# Side-chain changes in a nanobody against a RelE/ParE family toxin

The starting design is a 123-residue nanobody modelled against a type II toxin-antitoxin system RelE/ParE family toxin from Bacteroidota. It sits across a helical surface and an adjoining loop.

Target sequence: MYKVVMLISAKHDIREAALWYNLQKKELGKKFALKVRQKINLIRKNPYSYTTRYDEVKTAVLDVFPFMIHYKVDEFDKLITIYAVLHTSHNPDMPKQRG

Starting design: QVQLVETGGGLVQAGGSLRLSCVASGGLGSVDAAGWFRQAPGKERDFVAGIFLKTGRTYYQDSVKGRFTISRDNAKNTVYLQMNSLKPEDTAVYYCKALIEIDPEDLDFKEVWGRGTLVTVSS

Folding the sequences together gives this model.
């Protein structure tokens, strides 16, 4: 099974998104973080099942949230590096607060 | 510790402008994000605008984008909402909200709300 390392930039991405979701509704940030962890576990189990975008960077879309995990696979070291967790669009839509 | 007080509400004619202020009596230094919400009679409290206090990044509901501006003055511990080109549908009680980090490892935040300030836009 591959080892996962998360860059500081990716940790920052997750915190910023969680803060945004918590501004909208209590506990949404924790739900977001859970979905990130769940997707990272799926990536770890099958790192080549997701789309390569450019320069060997692969992207995996989260469940529920419009975000993608950007990562690379080092097959020699059996290492997955998580580079970023970003909104799926160039102009991210602000999630509307649901009633 | 942090308490929020909104001011600047009132009656204004359609097309007019108003500036709301939200003073954080415990200081803005501990606040990670702030936002404005509004509640019209018989409706739920809706997001209007937000600001991340470390980066200055701002966000707006689509219906207010281009008309409303959120900002802050750290020296005065105040978050502002400048409301231009007001419409009768902007009539609501406006609330300030702050998020304060409790535990950075758990992404856990405390919510603090102000008591609200009434904005009435006459046609």
């Amino acid at each position: 099974m591959y080892k996962v390392v998360m860059l500081i930039s990716a940790k920052h991405d997750i915190r910023e998104a969680a803060l945004w979701y918590n501004l909208q509704k209590k506990e949404l940030g924790k739900k977001f973080a859970l979905k990130v962890r769940q997707k990272i576990n799926l990536i770890r189990k099958n790192p080549y099942s997701y789309t390569t975008r450019y320069d060997e960077v692969k992207t995996a879309v989260l469940d529920v949230f419009p975000f993608m995990i950007h990562y690379k696979v080092d097959e020699f070291d059996k290492l997955i590096t998580i580079y970023a967790v970003l909104h799926t669009s160039h102009n991210p839509d602000m999630p509307k607060q649901r009633g | 510790q942090v308490q929020l007080v909104e001011t600047g509400g009132g009656l204004v004619q359609a097309g007019g402008s108003l500036r709301l202020s939200c003073v954080a009596s415990g200081g803005l230094g501990s606040v990670d994000a702030a936002g404005w919400f509004r509640q019209a009679p018989g409706k739920e409290r809706d997001f209007v605008a937000g600001i991340f206090l470390k980066t200055g990044r701002t966000y707006y509901q689509d219906s207010v984008k281009g008309r409303f501006t959120i900002s802050r003055d750290n020296a005065k511990n105040t978050v502002y909402l400048q409301m231009n080109s007001l419409k009768p549908e902007d009539t609501a009680v406006y609330y300030c909200k702050a998020l304060i980090e409790i535990d950075p490892e758990d992404l856990d935040f405390k919510e603090v709300w102000g008591r609200g300030t009434l904005v009435t836009v006459s046609s």

All structures and binding changes described here are computed, not measured. Numbering is sequential along each chain and follows no antibody scheme.

Binder residues D32, A33, F52, L99 and F109 gather around target L19, while binder Y59 rests on target W20. From CDR3, L107 reaches target R15, A18 and A33. Salt bridges join binder D32 and E101 to target R15, and binder D108 to target K30.

## Step 1: A33→Y

In CDR1, A33 lies against target L19. With A33→Y, the nanobody is predicted to bind far more loosely, and the change is dropped. No reliable pose emerges; the ring may be too large for the space.

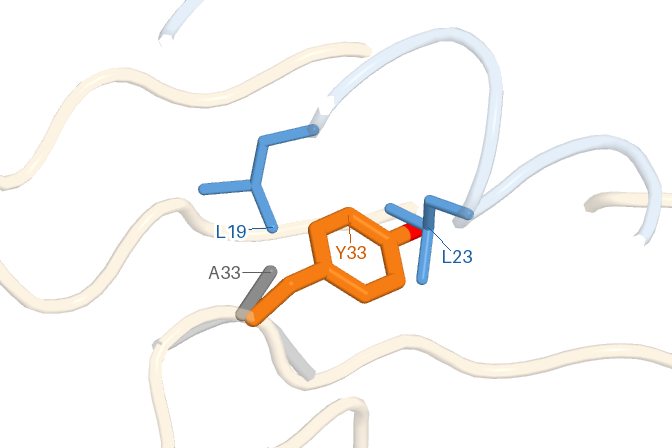
A33→Y overlaid on the earlier pose near target L19 and L23, with the old side chain gray, the new one orange and target residues blue. Each close-up shows one of several predicted models, with close polar atoms joined by dashes; the description keeps to bonds found in a majority of the models.

## Step 2: F52→L

F52 in CDR2 touches target E16, L19 and W20. The F52→L variant looks like a better binder in the model and becomes the working design. Leucine keeps target E16 and L19, and binder T55 gains a hydrogen bond to that glutamate. A smaller hydrophobic side chain may fit the helix more comfortably.

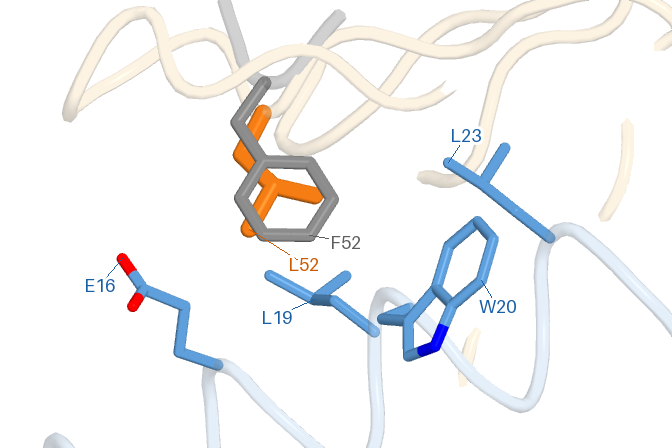
F52→L beside target E16, L19, W20 and L23.

## Step 3: L52→F, L53→I, P104→G and F109→Y

Binder L52 touches target E16 and L19, and binder F109 also meets that leucine; L53 and P104 make no lasting target contact. The computed verdict is a loss, and the set is discarded. F52 regains target W20 and Y109 adds target N22, so extra contact need not help. Restoring phenylalanine plausibly contributes, given step 2.

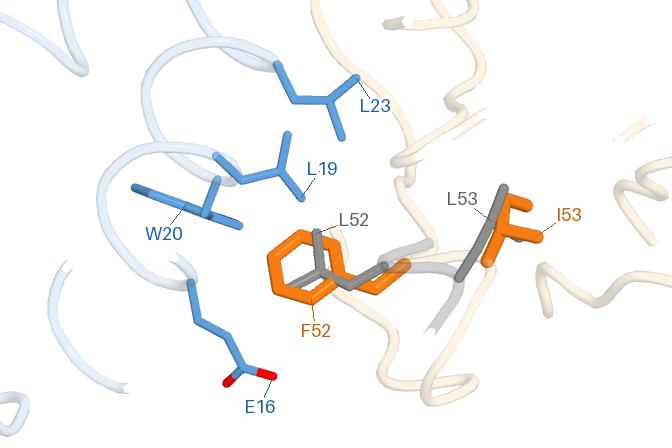
L52→F and L53→I with target E16, L19, W20 and L23.

## Step 4: A33→V, E101→D and E111→Q

Binder A33 now touches target L23, E101 pairs with target R15, and E111 grazes target N22 and K26. Assessed for binding, the variant is predicted to be weaker than the working design, which stays. V33 keeps its contact and Q111 grazes target K26, but D101 loses the salt bridge, perhaps through shorter reach. No single change can be blamed.

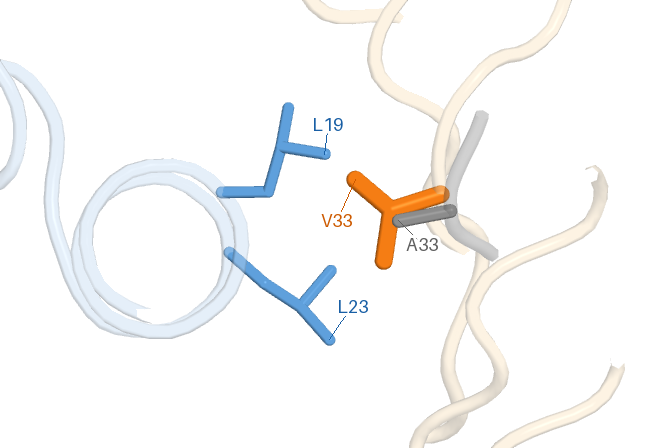
A33→V near target L19 and L23.

## Step 5: Y59→R

Y59 in CDR2 rests on target W20. With Y59→R, predicted binding tightens, and the change is carried forward. Arginine keeps that contact, while binder L52 gains target W20 and binder R57 gains target E16. Arginine can lie along an aromatic ring, and its flexibility may let its neighbours settle closer.

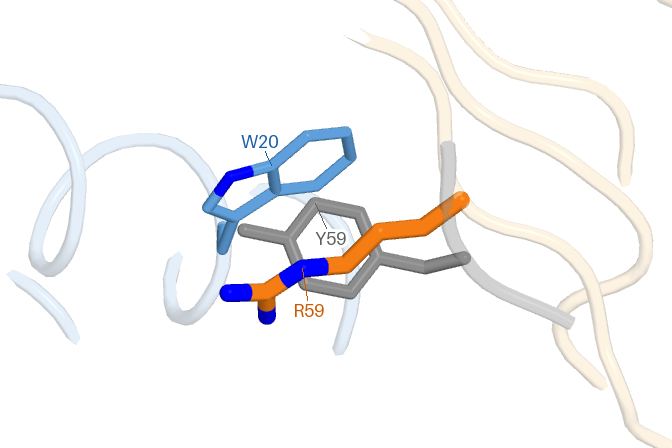
Y59→R beside target W20.

## Step 6: E105→R, D106→E, L107→Y and F109→Q

In CDR3, E105 grazes target R37, and D106 target K30, A33 and R37. L107 lies on target I14, R15, A18 and A33, and F109 on target L19. The variant looks like a better binder in the model, and all four changes are kept.

Y107 and Q109 preserve the packing and add hydrogen bonds to target N22, the former through backbone. R105 has no stable contact, and E106 grazes target K30. Satisfying the asparagine's amide may help, though the changes are not separated.

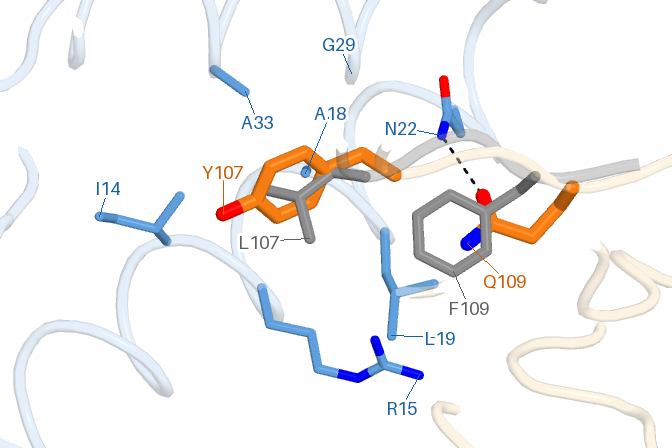
L107→Y and F109→Q with target I14, R15, A18, L19, N22 and A33.

## Step 7: L52→M, T58→I, R59→S and Q109→N

L52 spans target E16, L19 and W20; binder R59 and, marginally, T58 also meet that tryptophan. Q109 engages target L19 and N22. The modelled verdict is a loss, so the working design stands. S59 hydrogen-bonds to target W20 and N109 to target N22, but M52 leaves target E16, I58 has no steady contact, and binder D32 loses its salt bridge. The hydrogen bonds may not repay these losses.

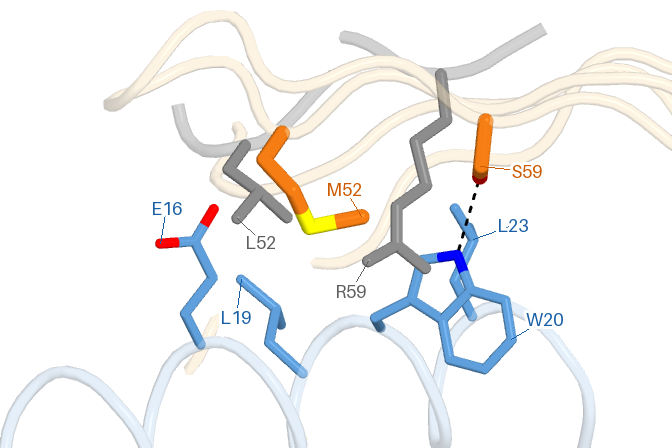
L52→M and R59→S with target E16, L19, W20 and L23.

## Step 8: E111→D

Binder E111 lies against target K26 and hydrogen-bonds to its backbone. The E111→D variant is expected to bind about as strongly as the working design and is not adopted. Aspartate only skims the lysine, suggesting that this contact contributes little.

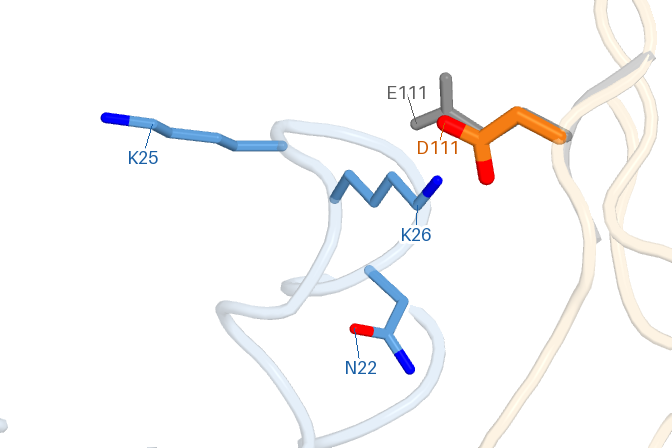
E111→D near target N22, K25 and K26.

## Step 9: G50→K, L52→F, Y107→T and Q109→L

Binder G50 grazes target W20 and L23, and L52 covers target E16, L19 and W20. Y107 and Q109 lie on the helical surface, both bonded to target N22. With these changes, predicted binding is far looser, and none is kept. The variant cannot be placed reliably, so contacts offer no explanation; crowding by lysine and loss of the tyrosine ring are possibilities.

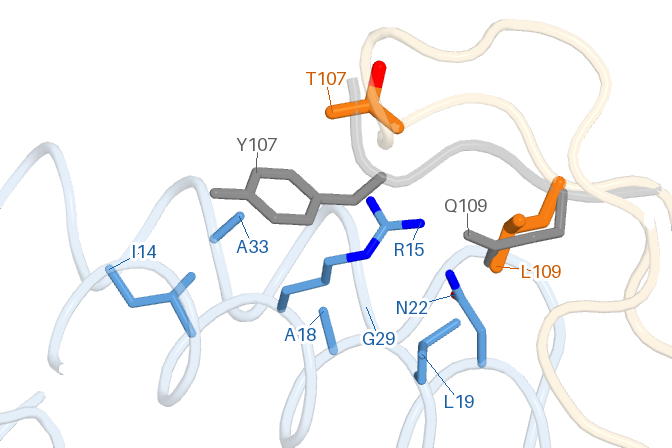
Y107→T and Q109→L overlaid on the earlier pose near target I14, A18, L19, N22 and A33.

## Step 10: D32→A

D32 in CDR1 pairs with target R15 and touches target L19. In the model, D32→A looks neither better nor worse, and aspartate stays. Alanine retains only the leucine contact, so the salt bridge appears dispensable here.

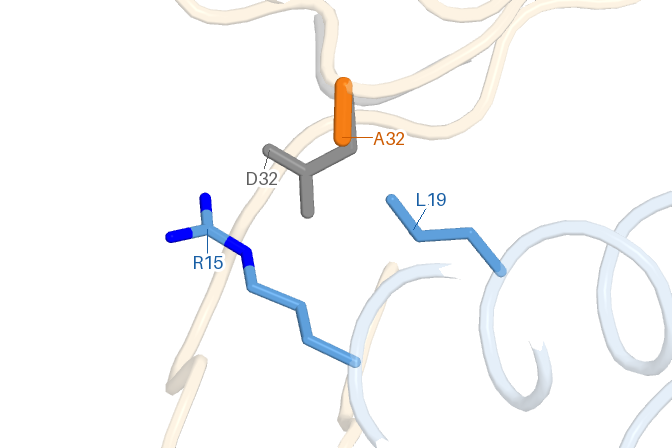
D32→A beside target R15 and L19.

## Step 11: D108→E

D108 in CDR3 lies against target K30 in a salt bridge, close to the like-charged target E27. The computed verdict on D108→E is neutral, leaving the working design unchanged. Glutamate keeps the bridge, suggesting that either acid serves.

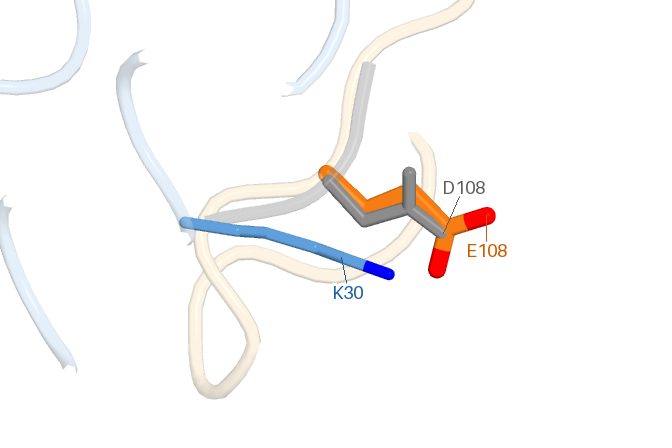
D108→E beside target K30.

## Step 12: L53→I, D103→P and D108→E

Binder L53 and D103 have no lasting target contact, while D108 pairs with target K30. The variant is predicted to bind more strongly and becomes the working design.

I53 and P103 remain without steady contacts, and E108 keeps the bridge. Around target R15, binder E106 gains a backbone hydrogen bond and binder K54 no longer brings a like charge close, although binder E101 and Y107 lose their contacts there. Since D108→E alone is neutral, an indirect effect on loop shape, perhaps from proline, is plausible.

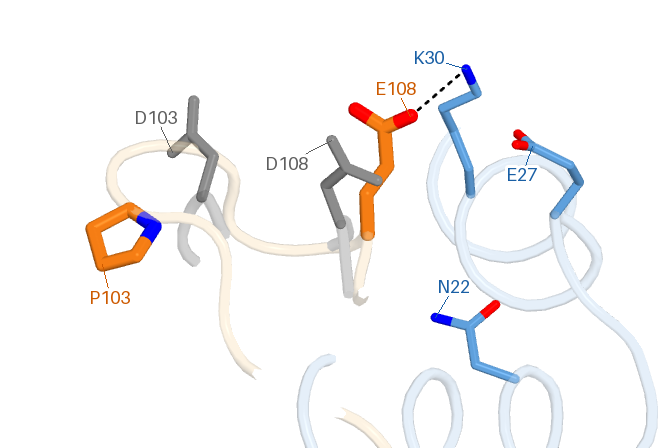
D108→E and D103→P with target N22, E27 and K30.

## Step 13: Y107→D

Binder Y107 covers target I14, A18 and A33 and makes a backbone hydrogen bond to target N22. With Y107→D, modelled binding loosens, so tyrosine stays. Aspartate keeps only the hydrogen bond, implying that covering this nonpolar patch matters.

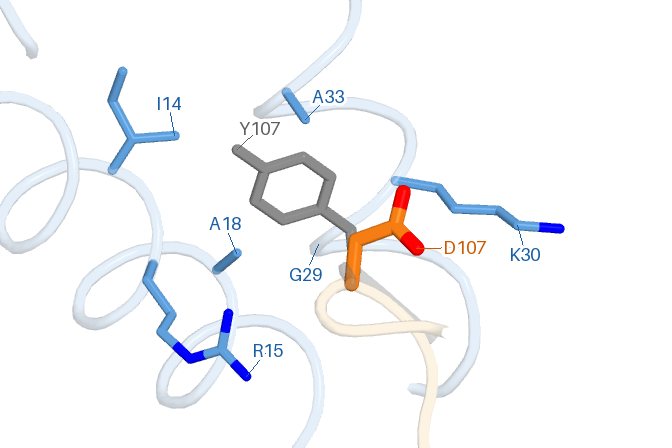
Y107→D with target I14, R15, A18 and A33.

## Step 14: L52→Y

Binder L52 touches target E16, L19 and W20. The L52→Y variant looks like a worse binder in the prediction and is set aside. Tyrosine keeps the first two contacts and hydrogen-bonds to the backbone of target E16, but loses target W20. As with phenylalanine, an aromatic ring seems to fit less well than leucine.

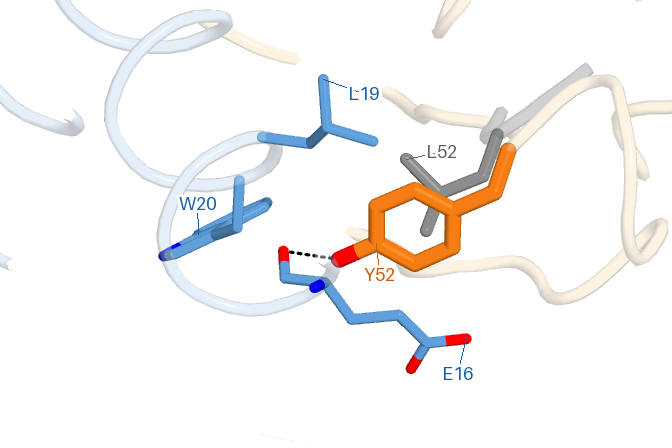
L52→Y beside target E16, L19 and W20.

## Step 15: R59→Y

Binder R59 lies on target W20. The computed verdict on restoring tyrosine is a loss, and arginine remains. Y59 still meets the tryptophan, but binder L52 loses it and binder R57 loses target E16. This mirrors step 5 and supports an effect through neighbouring residues.

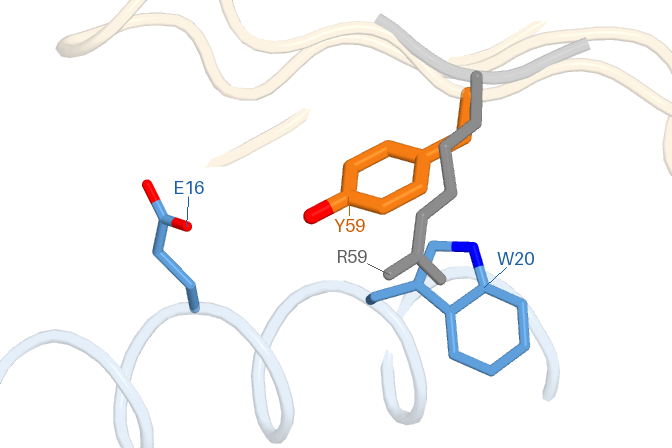
R59→Y with target E16 and W20.

## Step 16: D32→T, I51→A and Y107→L

Binder D32 engages target R15 and L19, I51 grazes target W20, and Y107 covers target I14, A18 and A33. The variant is predicted to bind far less strongly and is rejected. T32 and A51 make only marginal contact. L107 keeps the backbone bond to target N22 but trades the nonpolar patch for target R15. That trade probably contributes, though shrinking I51 could also unsettle CDR2.

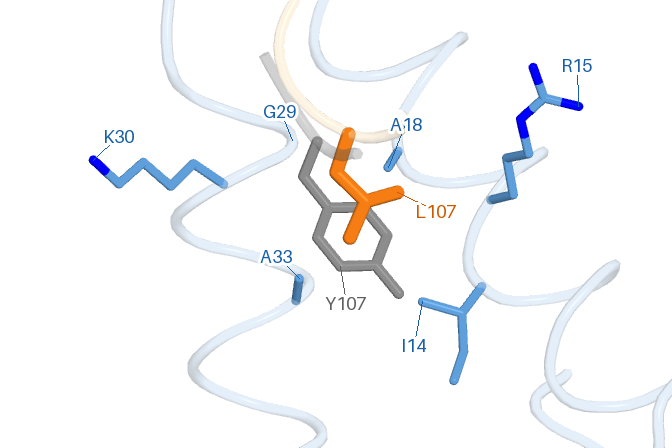
Y107→L with target I14, R15, A18 and A33.

## The final design and what the target favors

The best design comes from step 12 and is predicted to bind far better than the start, with a confidently modelled interface. It carries F52→L, L53→I, Y59→R, D103→P, E105→R, D106→E, L107→Y, D108→E and F109→Q.

Final design: QVQLVETGGGLVQAGGSLRLSCVASGGLGSVDAAGWFRQAPGKERDFVAGILIKTGRTRYQDSVKGRFTISRDNAKNTVYLQMNSLKPEDTAVYYCKALIEIPPREYEQKEVWGRGTLVTVSS

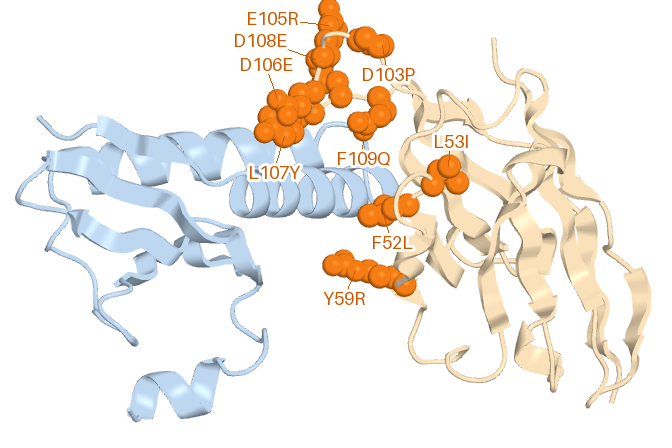
The final complex, with the target pale blue, the binder pale orange and side chains that differ from the start as orange spheres.

In CDR2, the predictions favor leucine at 52, spanning target E16, L19 and W20, and arginine at 59 along the tryptophan. Single changes support both choices. In CDR3, they favor tyrosine at 107 over target I14, A18 and A33. A hydrogen-bonding glutamine at 109, facing target N22, and proline at 103 belong to favorable combinations but are not tested alone. Either acid at 108 suits target K30, while binder F37, K97 and L99, never varied, hold target L23.

The predictions disfavor aromatic rings at binder positions 52 and 59, a bulky tyrosine at 33, and a short acid at 107. Polar contacts from positions 32 and 111 can each be lost at little computed cost. Above all, the modelled target favors well-fitted packing on its helical surface, and an added hydrogen bond does not reliably compensate for losing it.